The target was a DUF1987 domain-containing protein from Carboxylicivirga.

Target sequence: MKPLVKEATPKTPYLNFNATNGYFQIAGKSIPENPHNLFDPILEWLDDYTSNPLPETKVDIKLEYFNTSSSVFLLSVLKKLKALYKEGYETNICWYCDKKDDDMIEAGEDYQSIIDIPIKIIEV

Starting nanobody (VHH), numbered sequentially along the chain: QVQLVESGGGLVRPGGSLRLSCAASGSSISSLVVGWYRQAPGKQRELVARIGSKGITKYADSVKGRFTISRDNAKNAVYLQMNSLKPEDTAVYYCNADDLGDWDLDYWGQGTQVTVSS

Co-folded model of the target and the binder:
């Protein structure tokens, strides 16, 4: 399975999704003009991965900012990870936010509540 | 559209055993994640055990080594073998099936009472 790797732009995050080691990272800002161009490849990649996943998957979400359209797609990403977790695979999701960024901390807590699986909030 | 019916609850002495059954009808549960939850009076419902569609199991720490979850897809059923029962296991036990492909769609049974008492 090919890794999904995209460099960050001013409007789209860095992506590094690696099926060989089970490490996924999203970092930067997510304010895409067309959120489908950013997220549809991610969701498709995750469908392929979750059909035959590794025993352990680690996900680091390091978003500095995201807009409303990204928030809906990010929920869809998290729901695919929820499915992986509920099937019994080890699934570790970390939400990184600046300790002074109350909005990003609250966003992480909201996703944690909505998804209802372990998401570790890491204030840095 | 799945209906779940739990059975096998009852009164048992401490150290005894019970086997709970969750029979499904309407549609197959073979692709669903199925779990047993329990709720004691005045307490929140808690996960007891879960079995994935591929047979991977998870257990609450309080029941590990005493309880075993299993599934029989040919019978469209899931079971919870409960050994070395303690008074703290007294609760209503609920079966839950979760459709991983269609978010917001899960199914609950009506529950079966388990009472562990001398």
């Amino acid at each position: 399975m090919k890794p999904l790797v995209k460099e960050a732009t001013p409007k789209t995050p860095y992506l590094n999704f690696n099926a060989t080691n089970g490490y996924f990272q999203i970092a930067g800002k997510s304010i895409p003009e067309n959120p489908h161009n950013l997220f549809d490849p991610i969701l498709e990649w995750l469908d392929d991965y979750t059909s035959n996943p590794l025993p352990e998957t680690k996900v680091d979400i390091k978003l500095e900012y995201f807009n409303t359209s990204s928030s809906v797609f990010l929920l869809s990403v998290l729901k695919k990870l929820k499915a992986l977790y509920k099937e019994g695979y080890e699934t570790n999701i970390c939400w990184y936010c600046d300790k002074k960024d109350d909005d990003m901390i609250e966003a992480g807590e909201d996703y944690q509540s909505i998804i209802d699986i372990p998401i570790k909030i890491i204030e840095v | 559209q799945v209906q779940l019916v739990e059975s096998g609850g009852g009164l048992v002495r401490p150290g005894g055993s019970l086997r709970l059954s969750c029979a499904a009808s309407g549609s197959s549960i073979s692709s669903l994640v199925v779990g047993w939850y329990r709720q004691a009076p005045g307490k929140q419902r808690e996960l007891v055990a879960r079995i994935g569609s591929k047979g991977i199991t998870k257990y609450a720490d309080s029941v590990k080594g005493r309880f075993t979850i299993s599934r029989d897809n040919a019978k469209n059923a899931v079971y919870l073998q409960m050994n070395s029962l303690k008074p703290e296991d007294t609760a209503v036990y609920y079966c839950n099936a979760d459709d991983l492909g269609d978010w917001d769609l899960d199914y609950w049974g009506q529950g079966t009472q388990v009472t562990v008492s001398s």

All structures and binding effects described here were computed, not measured.

Introducing S31E and I56R into the binder sharply decreased its predicted affinity for the target. In the starting design, Ser31 in CDR1 only grazed target Glu87, while Ile56 in CDR2 rested against the target's loop residues Gly88 and Tyr89. The variant could not be placed on the target with confidence. A negative charge near Glu87 and a long, charged replacement for the hydrophobic isoleucine were both plausible causes, but their effects could not be separated.

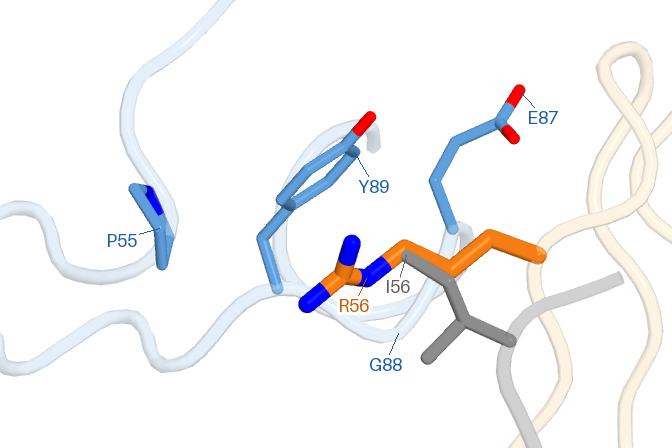
Binder swap I56R near target Glu87, Gly88 and Tyr89, with the old side chain in gray, the new one in orange and target residues in blue. These views use one predicted model apiece and draw its polar contacts as dashes; the discussion ignores those that don't recur across predictions.

Carrying I56V and D104L, the nanobody was predicted to be a far weaker binder than the starting design. Valine shortened the side chain lying against target Gly88 and Tyr89 by one carbon, and leucine removed a charge from CDR3 at Asp104, which had no lasting target contact. No reliable complex emerged, and the old contacts did not readily explain so large a loss.

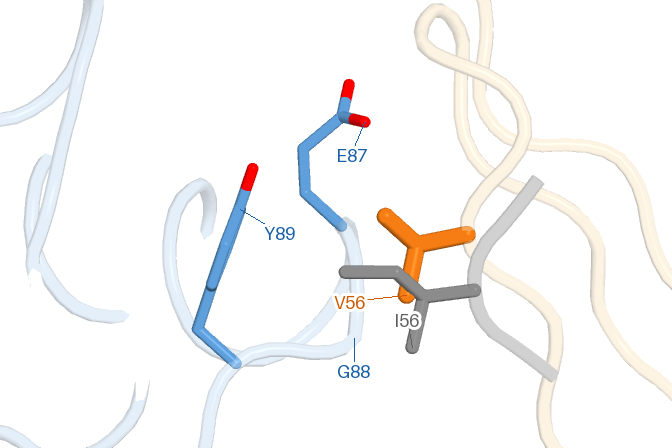
Binder swap I56V beside target Glu87, Gly88 and Tyr89.

If S53A, K54R and D104V were made, binding would be expected to suffer severely. In CDR2, Ser53 had hydrogen-bonded to target Glu87 through both its backbone and its side chain, and Lys54 to the backbone of target Ser51. Binder Asp104 had no regular partner. The variant found no convincing binding position. Losing the serine hydroxyl may have contributed, though either of the other swaps could also have mattered.

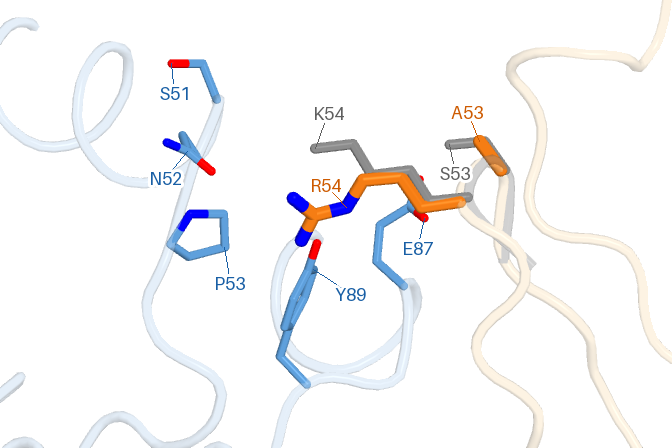
Binder swaps K54R and S53A, overlaid on the earlier design's pose, with target Ser51, Glu87 and Tyr89.

Introducing K54T alone decreased the binder's predicted affinity. The hydrogen bond from binder Lys54 to the backbone of target Ser51 disappeared, and Thr54 merely brushed target Glu87 and Tyr89. Threonine can also donate a hydrogen bond, but it was probably too short to reach the backbone that lysine had reached.

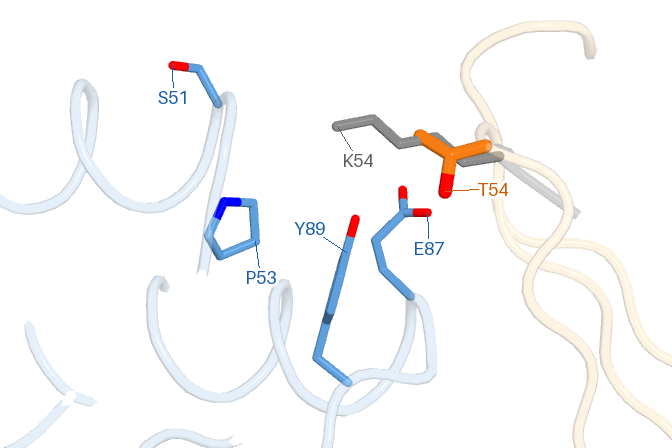
Binder swap K54T with target Ser51, Pro53, Glu87 and Tyr89.

With G52S and L100F, the nanobody was modelled as a much weaker binder than the starting design. Gly52 in CDR2 had sat just within reach of target Glu87, and Leu100 in CDR3 had nestled against Ala83 and Lys86 on a target helix. Both swaps added bulk close to the target, so crowding was a reasonable guess, but there was no trustworthy bound structure to check it against.

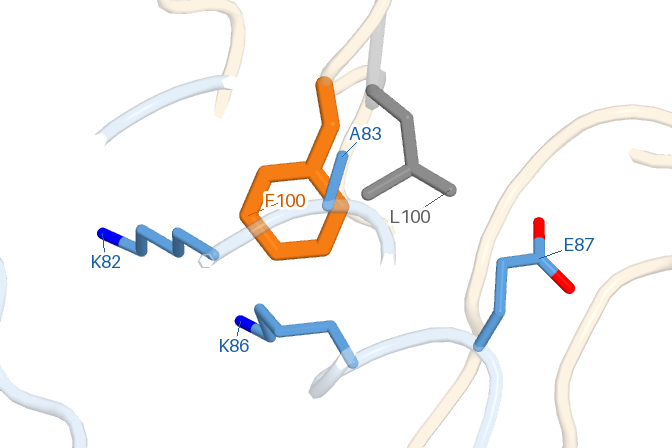
Binder swap L100F, overlaid on the earlier design's pose, with target Lys82, Ala83, Lys86 and Glu87.

Were S53Y and I56D made, binding was predicted to be badly compromised. Tyrosine put a large ring in place of the small binder serine bonded to target Glu87, and aspartate put a charge where Ile56 had covered target Gly88 and Tyr89. Either could have disrupted the fit of CDR2, and the variant's placement was uncertain. The starting design remained the best design so far.

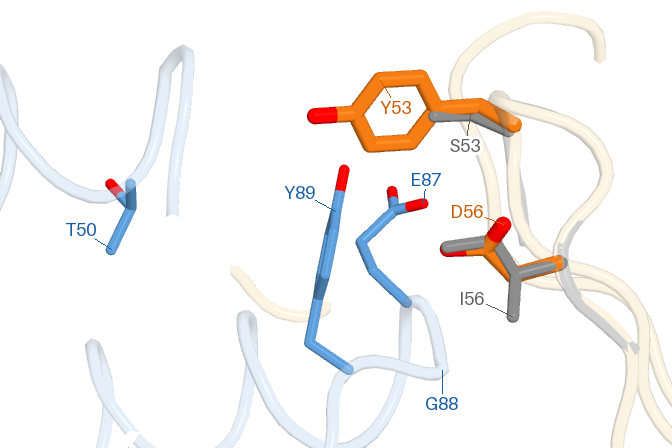
Binder swaps S53Y and I56D, overlaid on the earlier design's pose, with target Thr50, Glu87, Gly88 and Tyr89.

Introducing K58T into the binder increased its predicted affinity. Lys58 in CDR2 had leaned on target Gly88, whereas Thr58 hardly reached it, and binder Arg50 also lost its hydrogen bond to the backbone of target Lys86. These lost contacts did not explain a gain. Shedding a positive charge may have suited a site rich in lysines. K58T was carried forward.

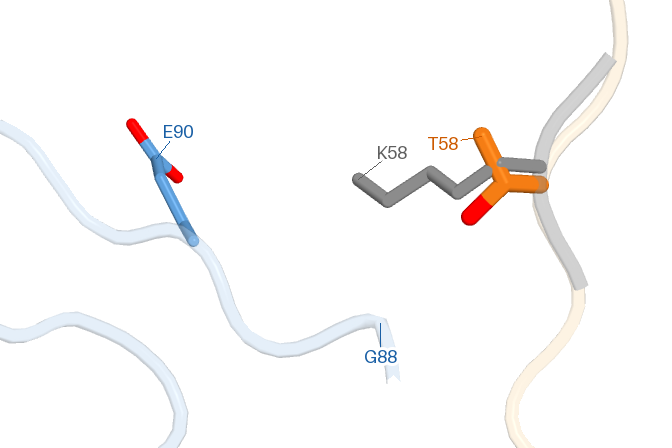
Binder swap K58T with target Gly88 and Glu90.

Carrying L32Y and T58V, the nanobody was predicted to bind about as well as the best design so far. Position 32 in CDR1 made no persistent target contact as either leucine or tyrosine. Binder Val58 skimmed target Gly88 just as the similarly sized threonine had. The hydrogen bond from binder Arg50 to the backbone of target Lys86 returned without evident benefit, and neither swap was kept.

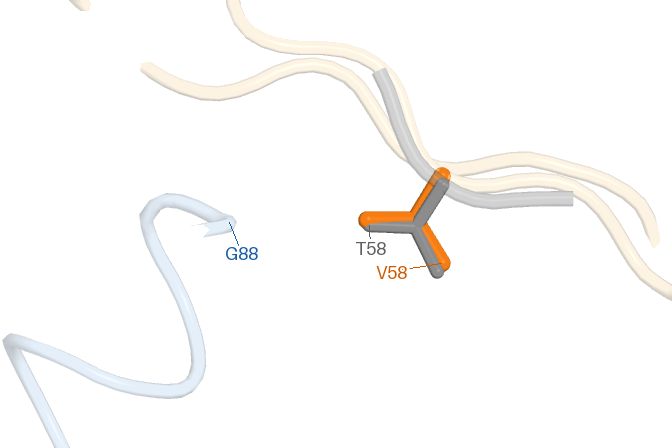
Binder swap T58V beside target Gly88.

If D98E, D104E and D106E were made, binding would be expected to improve. Each swap lengthened an acidic CDR3 side chain by one carbon. Glu98 retained the salt bridge that Asp98 had made with target Lys86 and now also lay against that lysine. Glu104 pressed against target Lys79 and formed a salt bridge with it, where Asp104 had lacked a steady partner. Position 106 stayed unengaged. Longer reach toward the helix's lysines probably helped, although no single swap could be credited. All three were carried forward.

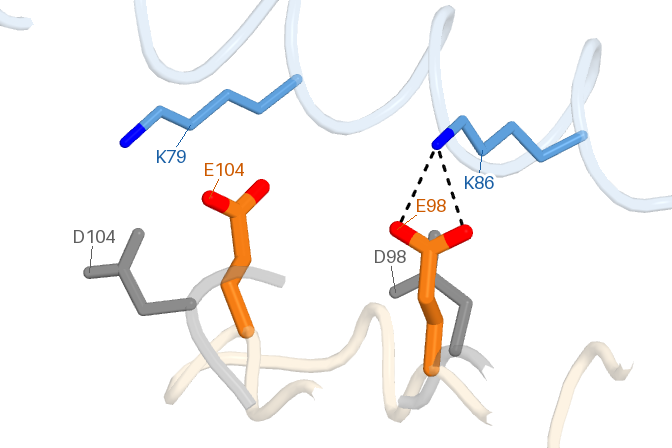
Binder swaps D98E and D104E with target Lys79 and Lys86.

Introducing R50I and K54Y greatly decreased the binder's computed affinity. Arg50 in CDR2 had lain against target Lys86 despite their like charges, while Ile50 scarcely met it. Binder Tyr54 settled on target Glu87 but gave up the hydrogen bond to the backbone of target Ser51, and binder Glu98 lost its packing with Lys86. Any relief from charge repulsion was apparently outweighed by these losses.

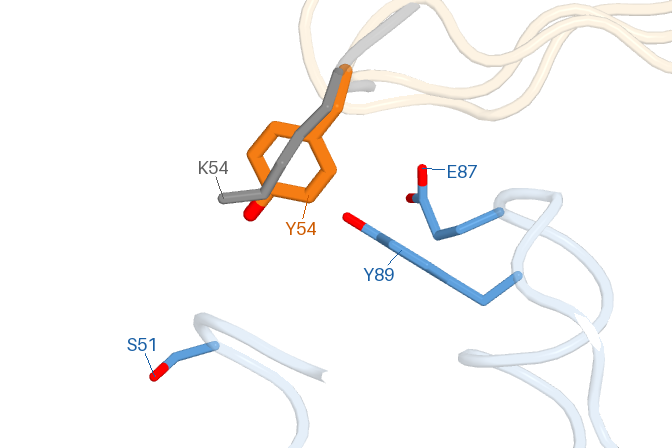
Binder swap K54Y with target Ser51, Glu87 and Tyr89.

With S53D and I56V, the nanobody was predicted to bind far more weakly than the best design so far. Binder Asp53 kept the backbone hydrogen bond to target Glu87 but lost the side-chain one, bringing two negative charges together instead. Binder Lys54 also let go of target Ser51. Val56 still covered target Gly88 and Tyr89, so repulsion at position 53 was the more visible suspect. However, both variants containing I56V had fared badly, and a cost from that swap could not be excluded.

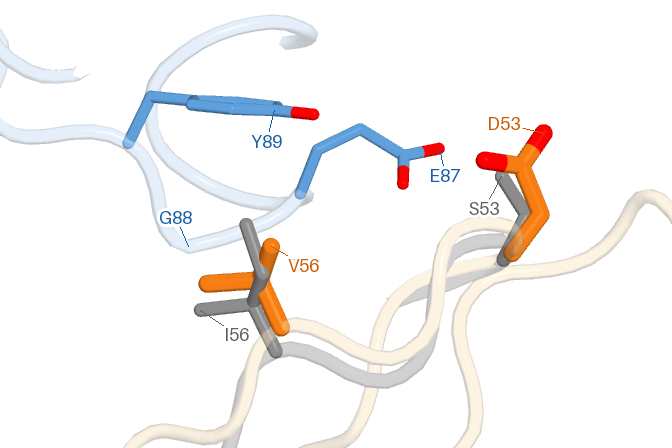
Binder swaps I56V and S53D with target Glu87, Gly88 and Tyr89.

If R50D were made, predicted binding would be severely compromised. Binder Arg50 sat close to the positive charge of target Lys86, so an acid might have seemed a better match, yet this variant had no dependable bound arrangement. Arginine's long side chain probably supplied packing against Lys86, or support for neighboring binder residues, that a short aspartate could not.

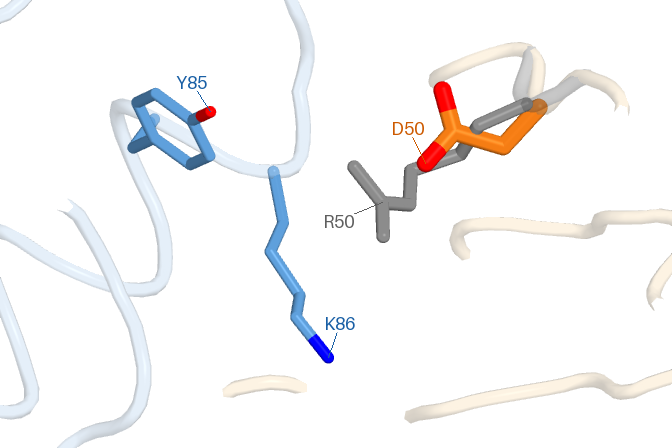
Binder swap R50D, overlaid on the earlier design's pose, with target Tyr85 and Lys86.

Introducing I56P and T58K caused a large drop in predicted affinity. Binder Pro56 still sat against target Gly88 and Tyr89, and the restored Lys58 exchanged threonine's faint contact with Gly88 for a hydrogen bond to target Tyr85. In CDR3, however, Glu98 and Glu104 lost their packing against target Lys86 and Lys79, respectively. Proline's constrained backbone or the returning positive charge may have shifted how the binder sat, at a cost the new bond did not repay.

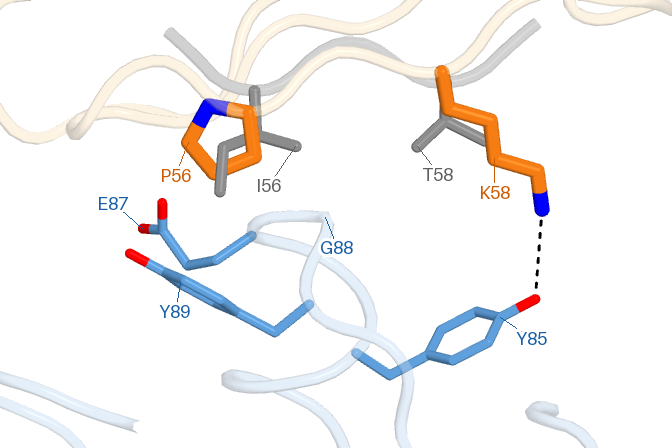
Binder swaps I56P and T58K with target Tyr85, Glu87, Gly88 and Tyr89.

Carrying R50P, G52V and E98I, the nanobody was expected to be a far weaker binder than the best design so far. The swaps removed two binder side chains that had flanked target Lys86, including its salt-bridge partner Glu98, and added bulk where Gly52 had lightly touched target Glu87. Proline could also have distorted the backbone at the start of CDR2. No credible complex was obtained, and the loss could not be assigned to any one swap.

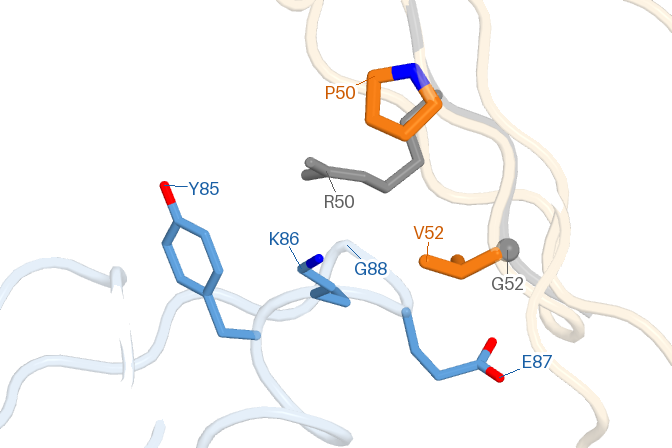
Binder swaps R50P and G52V, overlaid on the earlier design's pose, with target Tyr85, Lys86, Glu87 and Gly88.

Were L100Y made, binding would be expected to weaken. Like the leucine before it, binder Tyr100 rested on target Ala83 and Lys86, and it added a hydrogen bond to Lys86. Binder Glu98, however, no longer lay closely against that lysine. The larger ring may have competed with Glu98 for room, a reading consistent with the poor result of the earlier variant containing L100F.

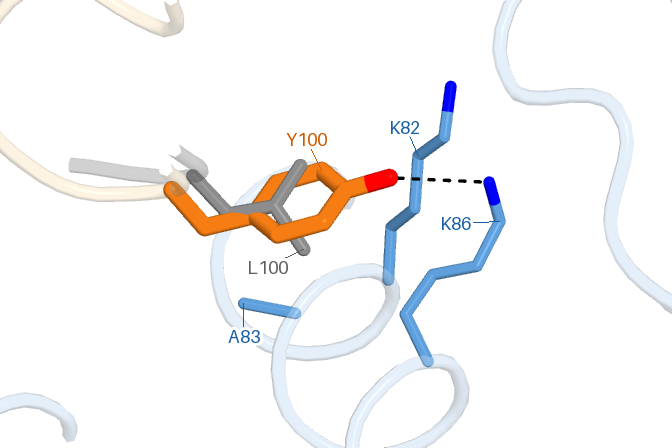
Binder swap L100Y with target Lys82, Ala83 and Lys86.

Introducing S30R and W103I into the binder increased its modelled affinity. Neither position 30 in CDR1 nor position 103 in CDR3 had a stable target contact before or after, so direct contacts did not account for the gain. An indirect effect on loop shape was possible, particularly as position 103 adjoined binder Glu104, but neither swap was tested alone. Both were carried forward.

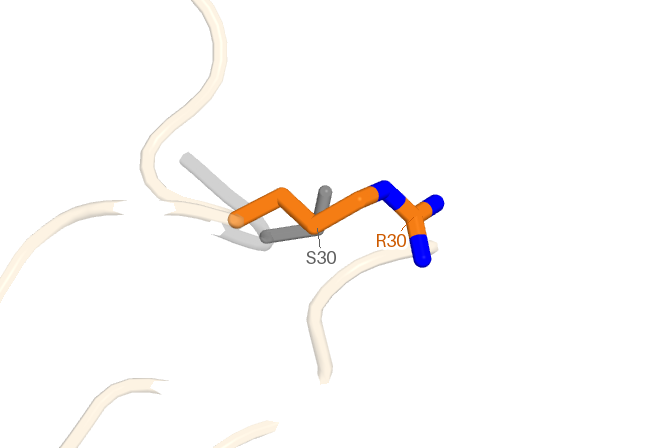
Binder swap S30R, with no target residue near enough to be drawn.

Carrying V33A, the nanobody was predicted to be a weaker binder than the best design so far. Val33 in CDR1 had fitted against target Lys86 and Glu87, whereas Ala33 made only glancing contact with them. Valine's two methyl groups probably filled space beside the hydrocarbon portions of those charged side chains, which alanine left open. Val33 was retained.

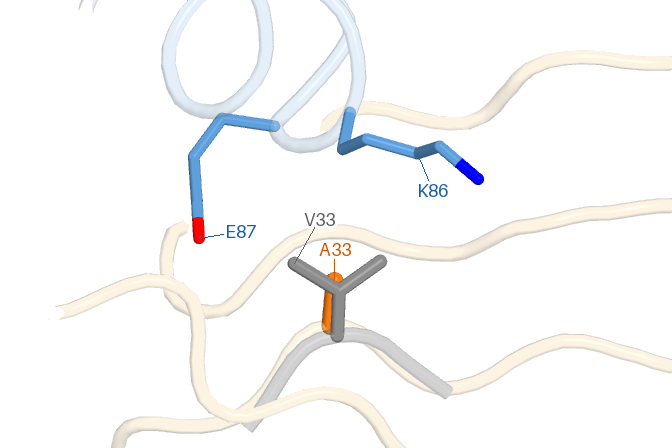
Binder swap V33A with target Lys86 and Glu87.

The best design overall carried S30R, K58T, D98E, W103I, D104E and D106E. It was predicted to bind far better than the starting nanobody, and its interface was modelled with confidence.

Final sequence: QVQLVESGGGLVRPGGSLRLSCAASGSSIRSLVVGWYRQAPGKQRELVARIGSKGITTYADSVKGRFTISRDNAKNAVYLQMNSLKPEDTAVYYCNAEDLGDIELEYWGQGTQVTVSS

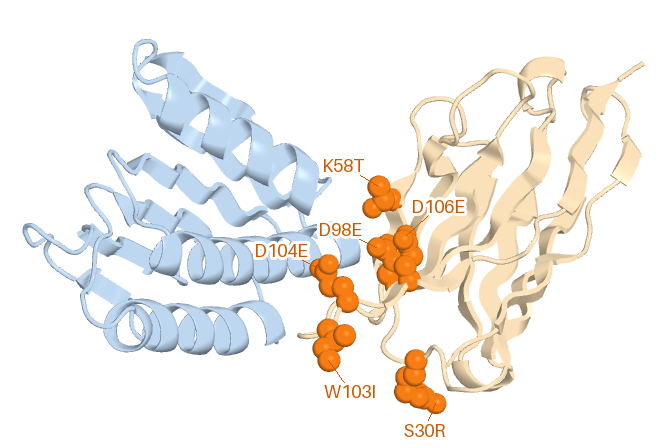
The whole final complex, with the target in pale blue, the binder in pale orange and the side chains that differ from the start as orange spheres.

The predictions favored a binder that met the target helix from Lys79 to Glu87 with long acidic side chains and moderately sized aliphatic ones. In the final design, binder Glu98 lay against target Lys86 and formed a salt bridge with it, while binder Glu104 rested on target Lys79 and now made its salt bridge with target Lys82. Binder Val33, Arg50 and Leu100 completed the packing around Lys86, with Val33 also reaching target Glu87 and Leu100 target Ala83. In CDR2, the favored residues were a small hydrogen-bonding serine at 53 for target Glu87, a long lysine at 54 for the backbone of target Ser51, a hydrophobic isoleucine at 56 for target Gly88 and Tyr89, and threonine over lysine at 58.

Single swaps in the binder argued against shrinking Val33, shortening Lys54 to threonine, replacing Arg50 with aspartate or enlarging Leu100 to tyrosine. Combined swaps suggested, less certainly, avoiding bulk at Gly52, an acid or a ring at Ser53, and a charge or proline at Ile56. Overall, the predictions favored preserving the close fit around target Lys86 and Glu87 over gaining an extra hydrogen bond at its expense.